Replacements in a nanobody against Pseudoalteromonas TusC

The starting nanobody covered a mixed surface on TusC, a sulfurtransferase complex subunit from Pseudoalteromonas. On one side lay an acidic helix end and the loop after it, and on the other lay isoleucines from a strand and a neighbouring helix. All structures and binding outcomes described here were computed, not measured.

Target sequence: MKNILVIQTYSPFDGVKCREALDTALIFAAIDQNVSILFKDDAVFCLHPEQNPALANLKDYFKTLKMLELYDIENIYACKQSLQSRGINISNLHLDCIIVDNAQIKKILLTQDHLVNM

Starting nanobody, numbered sequentially along the chain: EVQLVESGGRLVRTGGSLRLSCAASGLTGRIIRMSWFRQAPGKEREVVADIVVRADVIWHADFVKGRFTISRDNAKNTVYLQMNSLKPEDTAVYYCARIVRESGRKVTHWGQGTQVTVSS

Backbone model:
Amino acid sequence: MKNILVIQTYSPFDGVKCREALDTALIFAAIDQNVSILFKDDAVFCLHPEQNPALANLKDYFKTLKMLELYDIENIYACKQSLQSRGINISNLHLDCIIVDNAQIKKILLTQDHLVNM
Amino acid sequence: EVQLVESGGRLVRTGGSLRLSCAASGLTGRIIRMSWFRQAPGKEREVVADIVVRADVIWHADFVKGRFTISRDNAKNTVYLQMNSLKPEDTAVYYCARIVRESGRKVTHWGQGTQVTVSS
Repeated sequence: MKNILVIQTYSPFDGVKCREALDTALIFAAIDQNVSILFKDDAVFCLHPEQNPALANLKDYFKTLKMLELYDIENIYACKQSLQSRGINISNLHLDCIIVDNAQIKKILLTQDHLVNM
Repeated sequence: EVQLVESGGRLVRTGGSLRLSCAASGLTGRIIRMSWFRQAPGKEREVVADIVVRADVIWHADFVKGRFTISRDNAKNTVYLQMNSLKPEDTAVYYCARIVRESGRKVTHWGQGTQVTVSS
């Protein structure tokens, strides 16, 4: 059993890339790996679908993310600096998302067996 | 049988301090997170603080940052919430939780809750 972190950095304006990251996390969880997801850089827009018109079709994405967080994904992390620099507030999303600074991200990276950049 | 038992909730004055404890027994599986939540009357349950066990990452919600501190004692299977500079809006039932991986699935175990009341 390996600890795997899926790091998503790309903008959600290509809805395929957001979904591919979730599918990748699901595949690793299905083979009994400990999978977490880190949203960083422009990927933090995936966590704020209601205020981004280009993401109107991502309601199913966010519903899927919430379901996977409940059962299959160990932890969901969001980069604090990425959120702050983009003016994004995710506190009202009822998602168990752990907002982490750069020092905490470094600690998280050191505990992973594999990093998967998407 | 999993049992999480909170203790320490009581009536305190504004500006006061309180320490909550949550002892766990019967856990079978890998603990992912140890958490405190709260629920005020008429409001949804909200997370107050987390410990991410593997990375030892501690997170506190902004509304309690600088005032509350989550900590743990692994030998006693106990998690604590130190609550300082208490305000009337901190009045709520406080719940501890353990998020664990059991039989390939993530499961959350909840305590019964302990009432914290902050008076003027």

1. The first mutant combined A55P, V57I, I99T and V100A. In CDR2, A55 had rested on target I108, and V57 on target Q104 and I108, while I99 and V100 in CDR3 had no steady contact. With these replacements, predicted binding appeared greatly diminished. No reliable pose emerged, and no single replacement could be blamed.

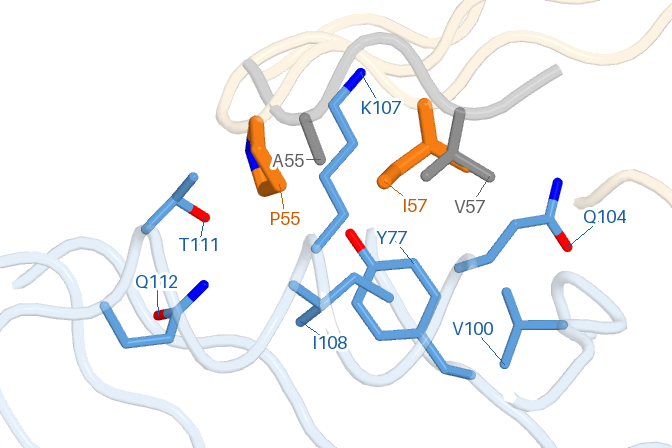
V57I and A55P, with old side chains in gray, new ones in orange, and target residues including Q104 and I108 in blue. The close-ups each come from a single predicted structure, whose polar contacts are dashed; only those that persist from model to model count as bonds in the text.

2. K106R changed a CDR3 lysine that had paired with target E69, hydrogen-bonded to the backbone of E69, I73 and E74, and lain against L70 and Y71. The predicted effect was a large impairment. The nanobody could not be placed with confidence, perhaps because the broader arginine head fitted the lysine's niche poorly in this parent sequence.

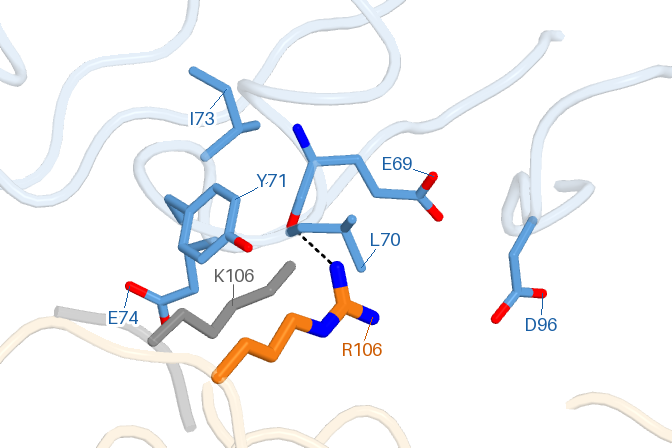
K106R beside target E69, Y71, I73 and E74.

3. R33L removed a CDR1 arginine that had formed salt bridges with target E69 and D96 and a hydrogen bond with N75. When binding was modelled, the replacement hurt it badly. No dependable pose remained, plausibly because leucine offered this acidic patch neither charge nor hydrogen bonds.

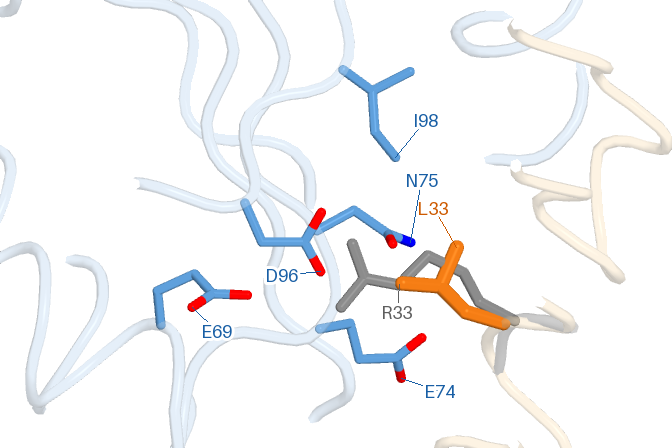
R33L overlaid on the parent pose, near target E69, N75 and D96.

4. A mutant with R33Y, V52S, V57T and K106Y was built from the parent sequence, in which R33 and K106 had engaged the acidic patch, V52 target I98, and V57 target Q104 and I108. It was predicted to be much the weaker binder. Its placement was uncertain, and lost charge or lost hydrophobic contact could each have contributed.

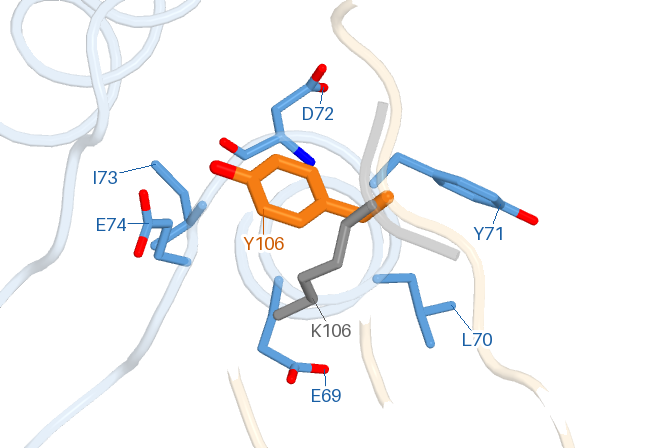
K106Y overlaid on the parent pose, near target E69, Y71 and E74.

5. I99S changed a CDR3 residue with no lasting target contact. The mutant's affinity was estimated to be close to that of the parent sequence, which was kept. Serine made no steady contact either, probably explaining the indifference. Binder R33 traded its hydrogen bond to target N75 for contact with I98.

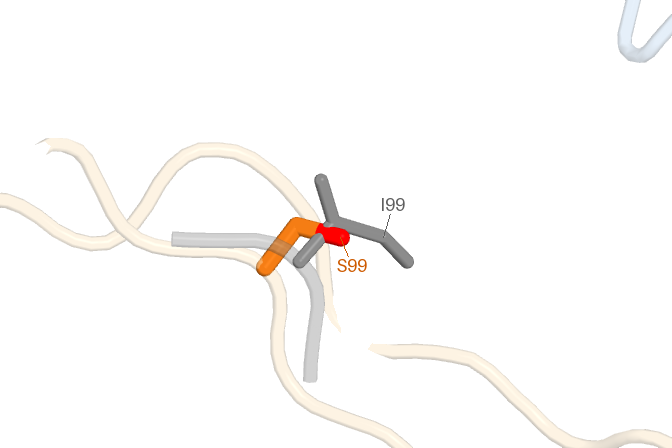
I99S, with no target residue near enough to be drawn.

6. R101S removed a CDR3 arginine that had hydrogen-bonded to the backbone of target D72. If it went ahead, the prediction ran, the parent sequence would be by far the better binder. The mutant found no convincing pose, and serine was probably too short to reach that backbone.

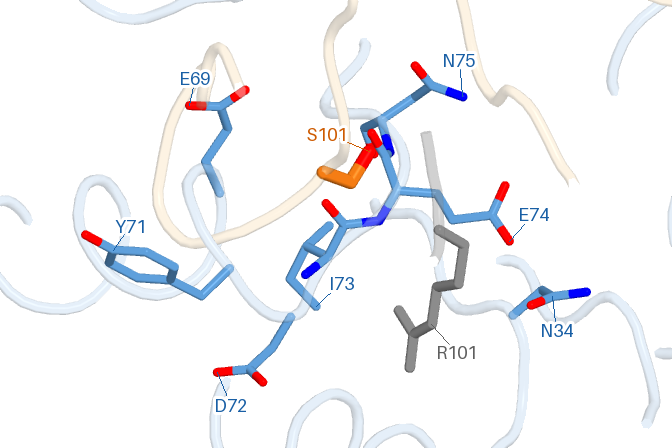
R101S overlaid on the parent pose, near target Y71 and D72.

7. R30K, I32T, R105G and K106Y came together. R30 had bonded to target N34 and E74, I32 had leaned on E74, R105 had grazed Y71, and K106 had held the acidic helix end. In their presence, modelled binding appeared sharply diminished. Without a trustworthy pose the cause stayed open, although position 106 had already proved sensitive.

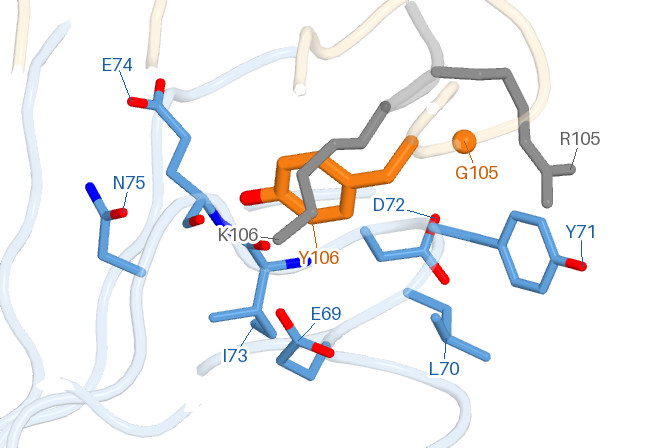
K106Y and R105G overlaid on the parent pose, near target E69, Y71 and E74.

8. V57S put a small polar residue where valine had sat against target Q104 and I108. The computed verdict was a severe impairment. No pose was well defined, suggesting that this helix face needed nonpolar bulk at binder position 57.

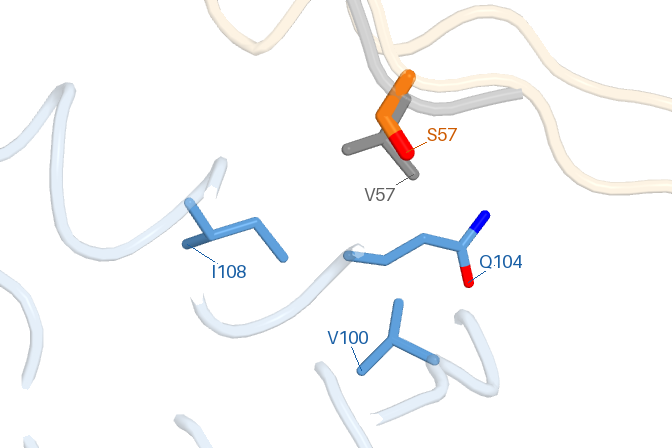
V57S overlaid on the parent pose, near target V100, Q104 and I108.

9. A55E lengthened a CDR2 residue that had touched target I108. On evaluation it helped predicted binding, and the mutant became the parent sequence. Glutamate kept that contact, lay against target T111 and hydrogen-bonded to T111 and Q112. Its stem apparently covered the nonpolar surface while its tip reached the polar rim. Binder D56 also gained a salt bridge to target K107, while binder R54 left T111.

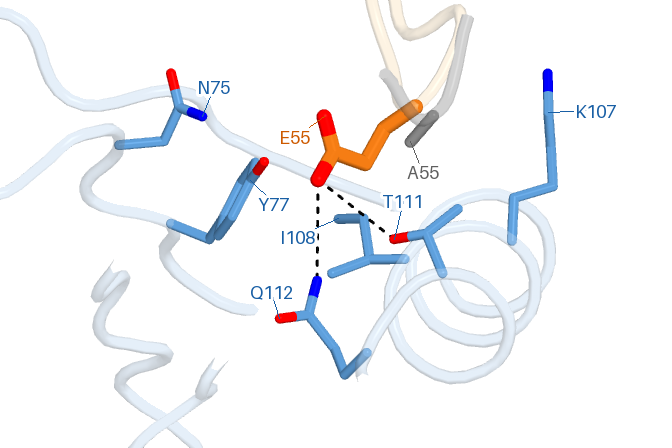
A55E beside target I108, T111 and Q112.

10. R33N, D50F, W59Y and K106I were built into the new parent sequence. R33 and K106 had both paired with target E69, D50 had sat near the like charge of target D96, and W59 had covered target I98 and I99. This mutant was modelled as a far weaker binder. It had no credible pose, possibly because the acidic patch had lost positive partners.

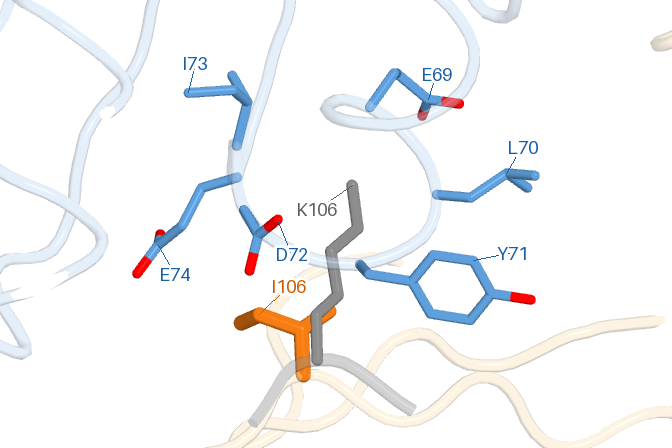
K106I overlaid on the parent pose, near target E69, Y71 and E74.

11. W59V shrank the CDR2 tryptophan lying across target I98 and I99. Affinity was estimated to be higher than that of the parent sequence, and the replacement was carried forward. Valine touched only I98, and binder D62 gained a salt bridge to target K80. Binder R33 settled against target I98, giving up its bonds to E69, E74 and N75. The smaller side chain may have let the nanobody seat differently, though these mixed changes did not clearly explain the gain.

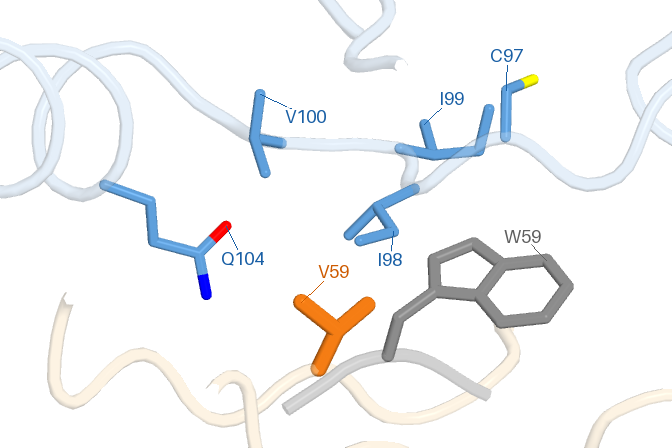
W59V beside target I98 and I99.

12. The next mutant carried M34D, E55P, V59W and I99T. M34 and I99 had lacked steady contacts, V59 had touched target I98, and E55 had bonded to target Y77 and Q112 while resting on I108 and T111. Were these adopted, the parent sequence was expected to be much the better binder. No clear pose formed, and the loss of both earlier gains was a plausible cause.

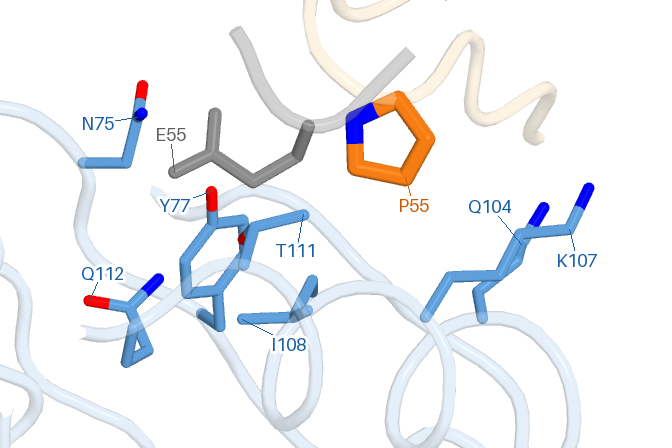
E55P beside target Y77, I108, T111 and Q112.

13. M34D, V57I, I99R and K106R were combined. M34 and I99 had made no steady contact, V57 had touched target Q104 and K107, and K106 had held target E69 and the nearby backbone. In their presence, predicted binding appeared enhanced, and all four entered the parent sequence. R99 now hydrogen-bonded to the backbone of target E69, L70, I73 and E74, where carbonyls at a helix end would welcome a cation. R106 bonded to target N34, paired with E74 and lay along Y71 and I73. I57 reached target I108, while D34 made no steady contact. Since K106R alone had fared badly, R99 may have made it acceptable by taking over the lysine's role, but no mutant isolated this.

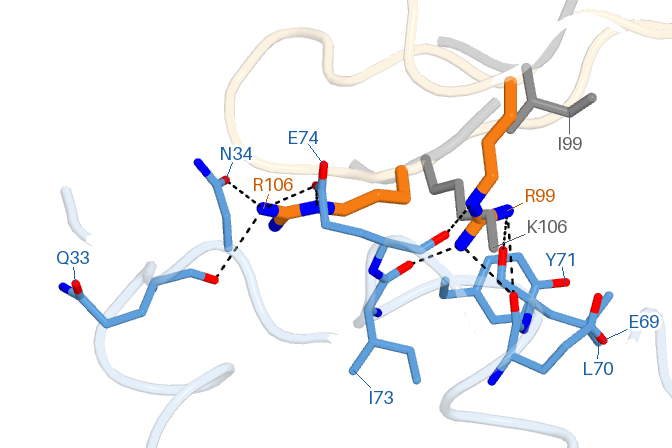
K106R and I99R beside target N34, E69, L70, I73 and E74.

14. R33L, I57V, R99K and G104E followed. R33 had touched target N75 and I98, I57 the helix around target I108, and R99 the backbone at the acidic helix end, while G104 had brushed target D32. The prediction was a large impairment. The pose was unresolved, and R33L, damaging alone earlier, was only one suspect.

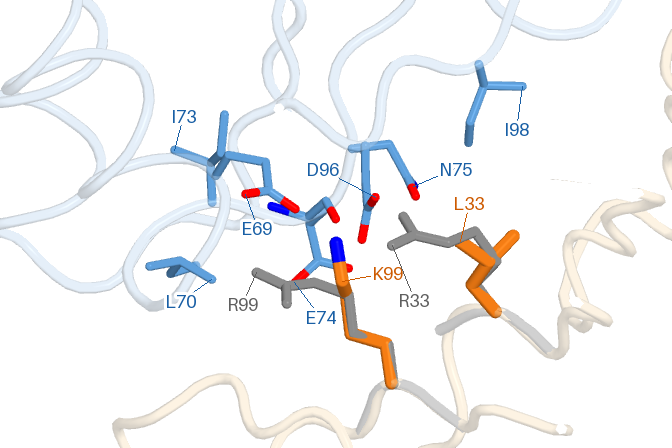
R99K and R33L overlaid on the parent pose, near target E69, N75 and I98.

15. R30Y, R33H, D50Y and R54Y introduced rings into CDR1 and CDR2. R30 and R54 had paired with target E74, R33 had bonded to target N75, and D50 had skimmed target I98. In the calculation, the set hurt binding greatly. No placement was secure, perhaps because E74 lost charged partners or the rings crowded the interface.

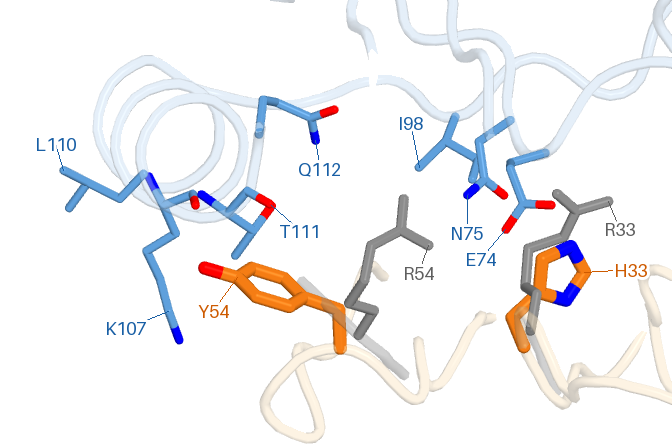
R54Y and R33H overlaid on the parent pose, near target E74, N75 and T111.

16. R33T was made alone in the parent sequence, shortening the arginine that had met target N75 and I98. The mutant was predicted to be the weaker binder and was dropped. Threonine scarcely reached either residue, and binder F37 lost its contact with target D96, so side-chain length probably mattered here.

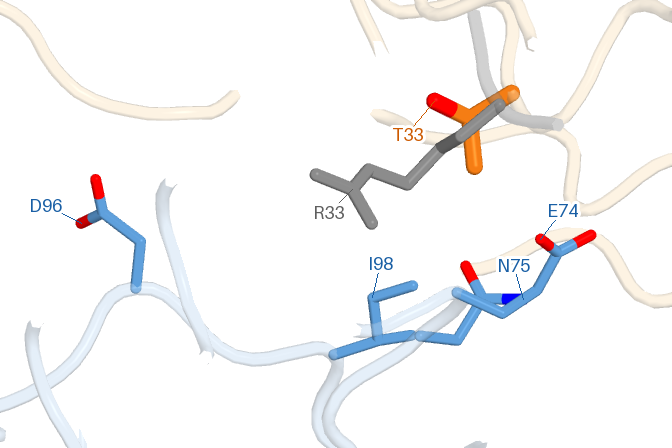
R33T overlaid on the parent pose, near target N75, D96 and I98.

17. D50A trimmed a CDR2 aspartate that had only glanced off target I98. Its estimated affinity was close to that of the parent sequence, which was retained. Alanine made no steady contact, and although binder R33 gained bonds to target D96 and the E74 backbone, they brought no evident benefit.

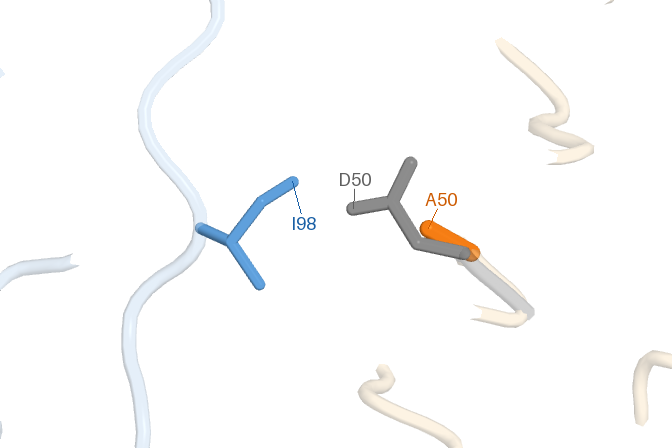
D50A beside target I98.

The best design was mutant 13, which differed from the start by M34D, A55E, V57I, W59V, I99R and K106R. It was predicted to bind far better than the starting nanobody, through a confidently modelled interface.

Final sequence: EVQLVESGGRLVRTGGSLRLSCAASGLTGRIIRDSWFRQAPGKEREVVADIVVREDIIVHADFVKGRFTISRDNAKNTVYLQMNSLKPEDTAVYYCARRVRESGRRVTHWGQGTQVTVSS

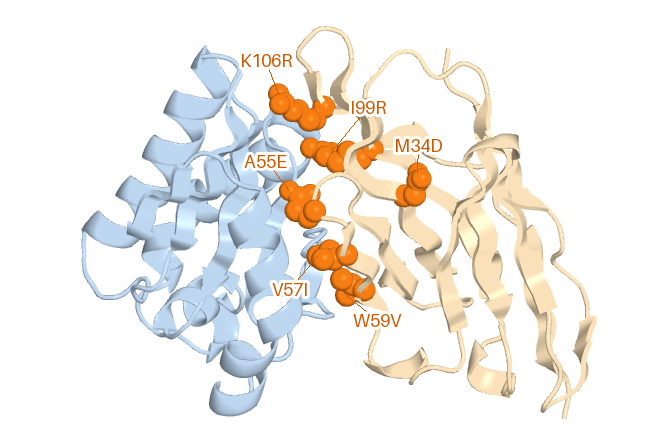
The final complex, with the target pale blue, the binder pale orange and side chains that differ from the start as orange spheres.

Taken together, the predictions favored long, positive side chains facing the target's acidic stretch from E69 to E74. Binder R30, R54 and R106 paired with target E74, while binder R99 bonded to the exposed backbone. Arginine at 106 was favored only in a design that also had R99, and lysine was preferred in the starting sequence. On the target's hydrophobic side, the preferred binder residues were valine or isoleucine at 57, valine over tryptophan at 59, and glutamate at 55 to reach the polar rim. Binder position 50 tolerated alanine. The changes to avoid were replacing binder R33, shortening R101, putting serine at 57, and stripping several positive charges from the face that met the acidic patch.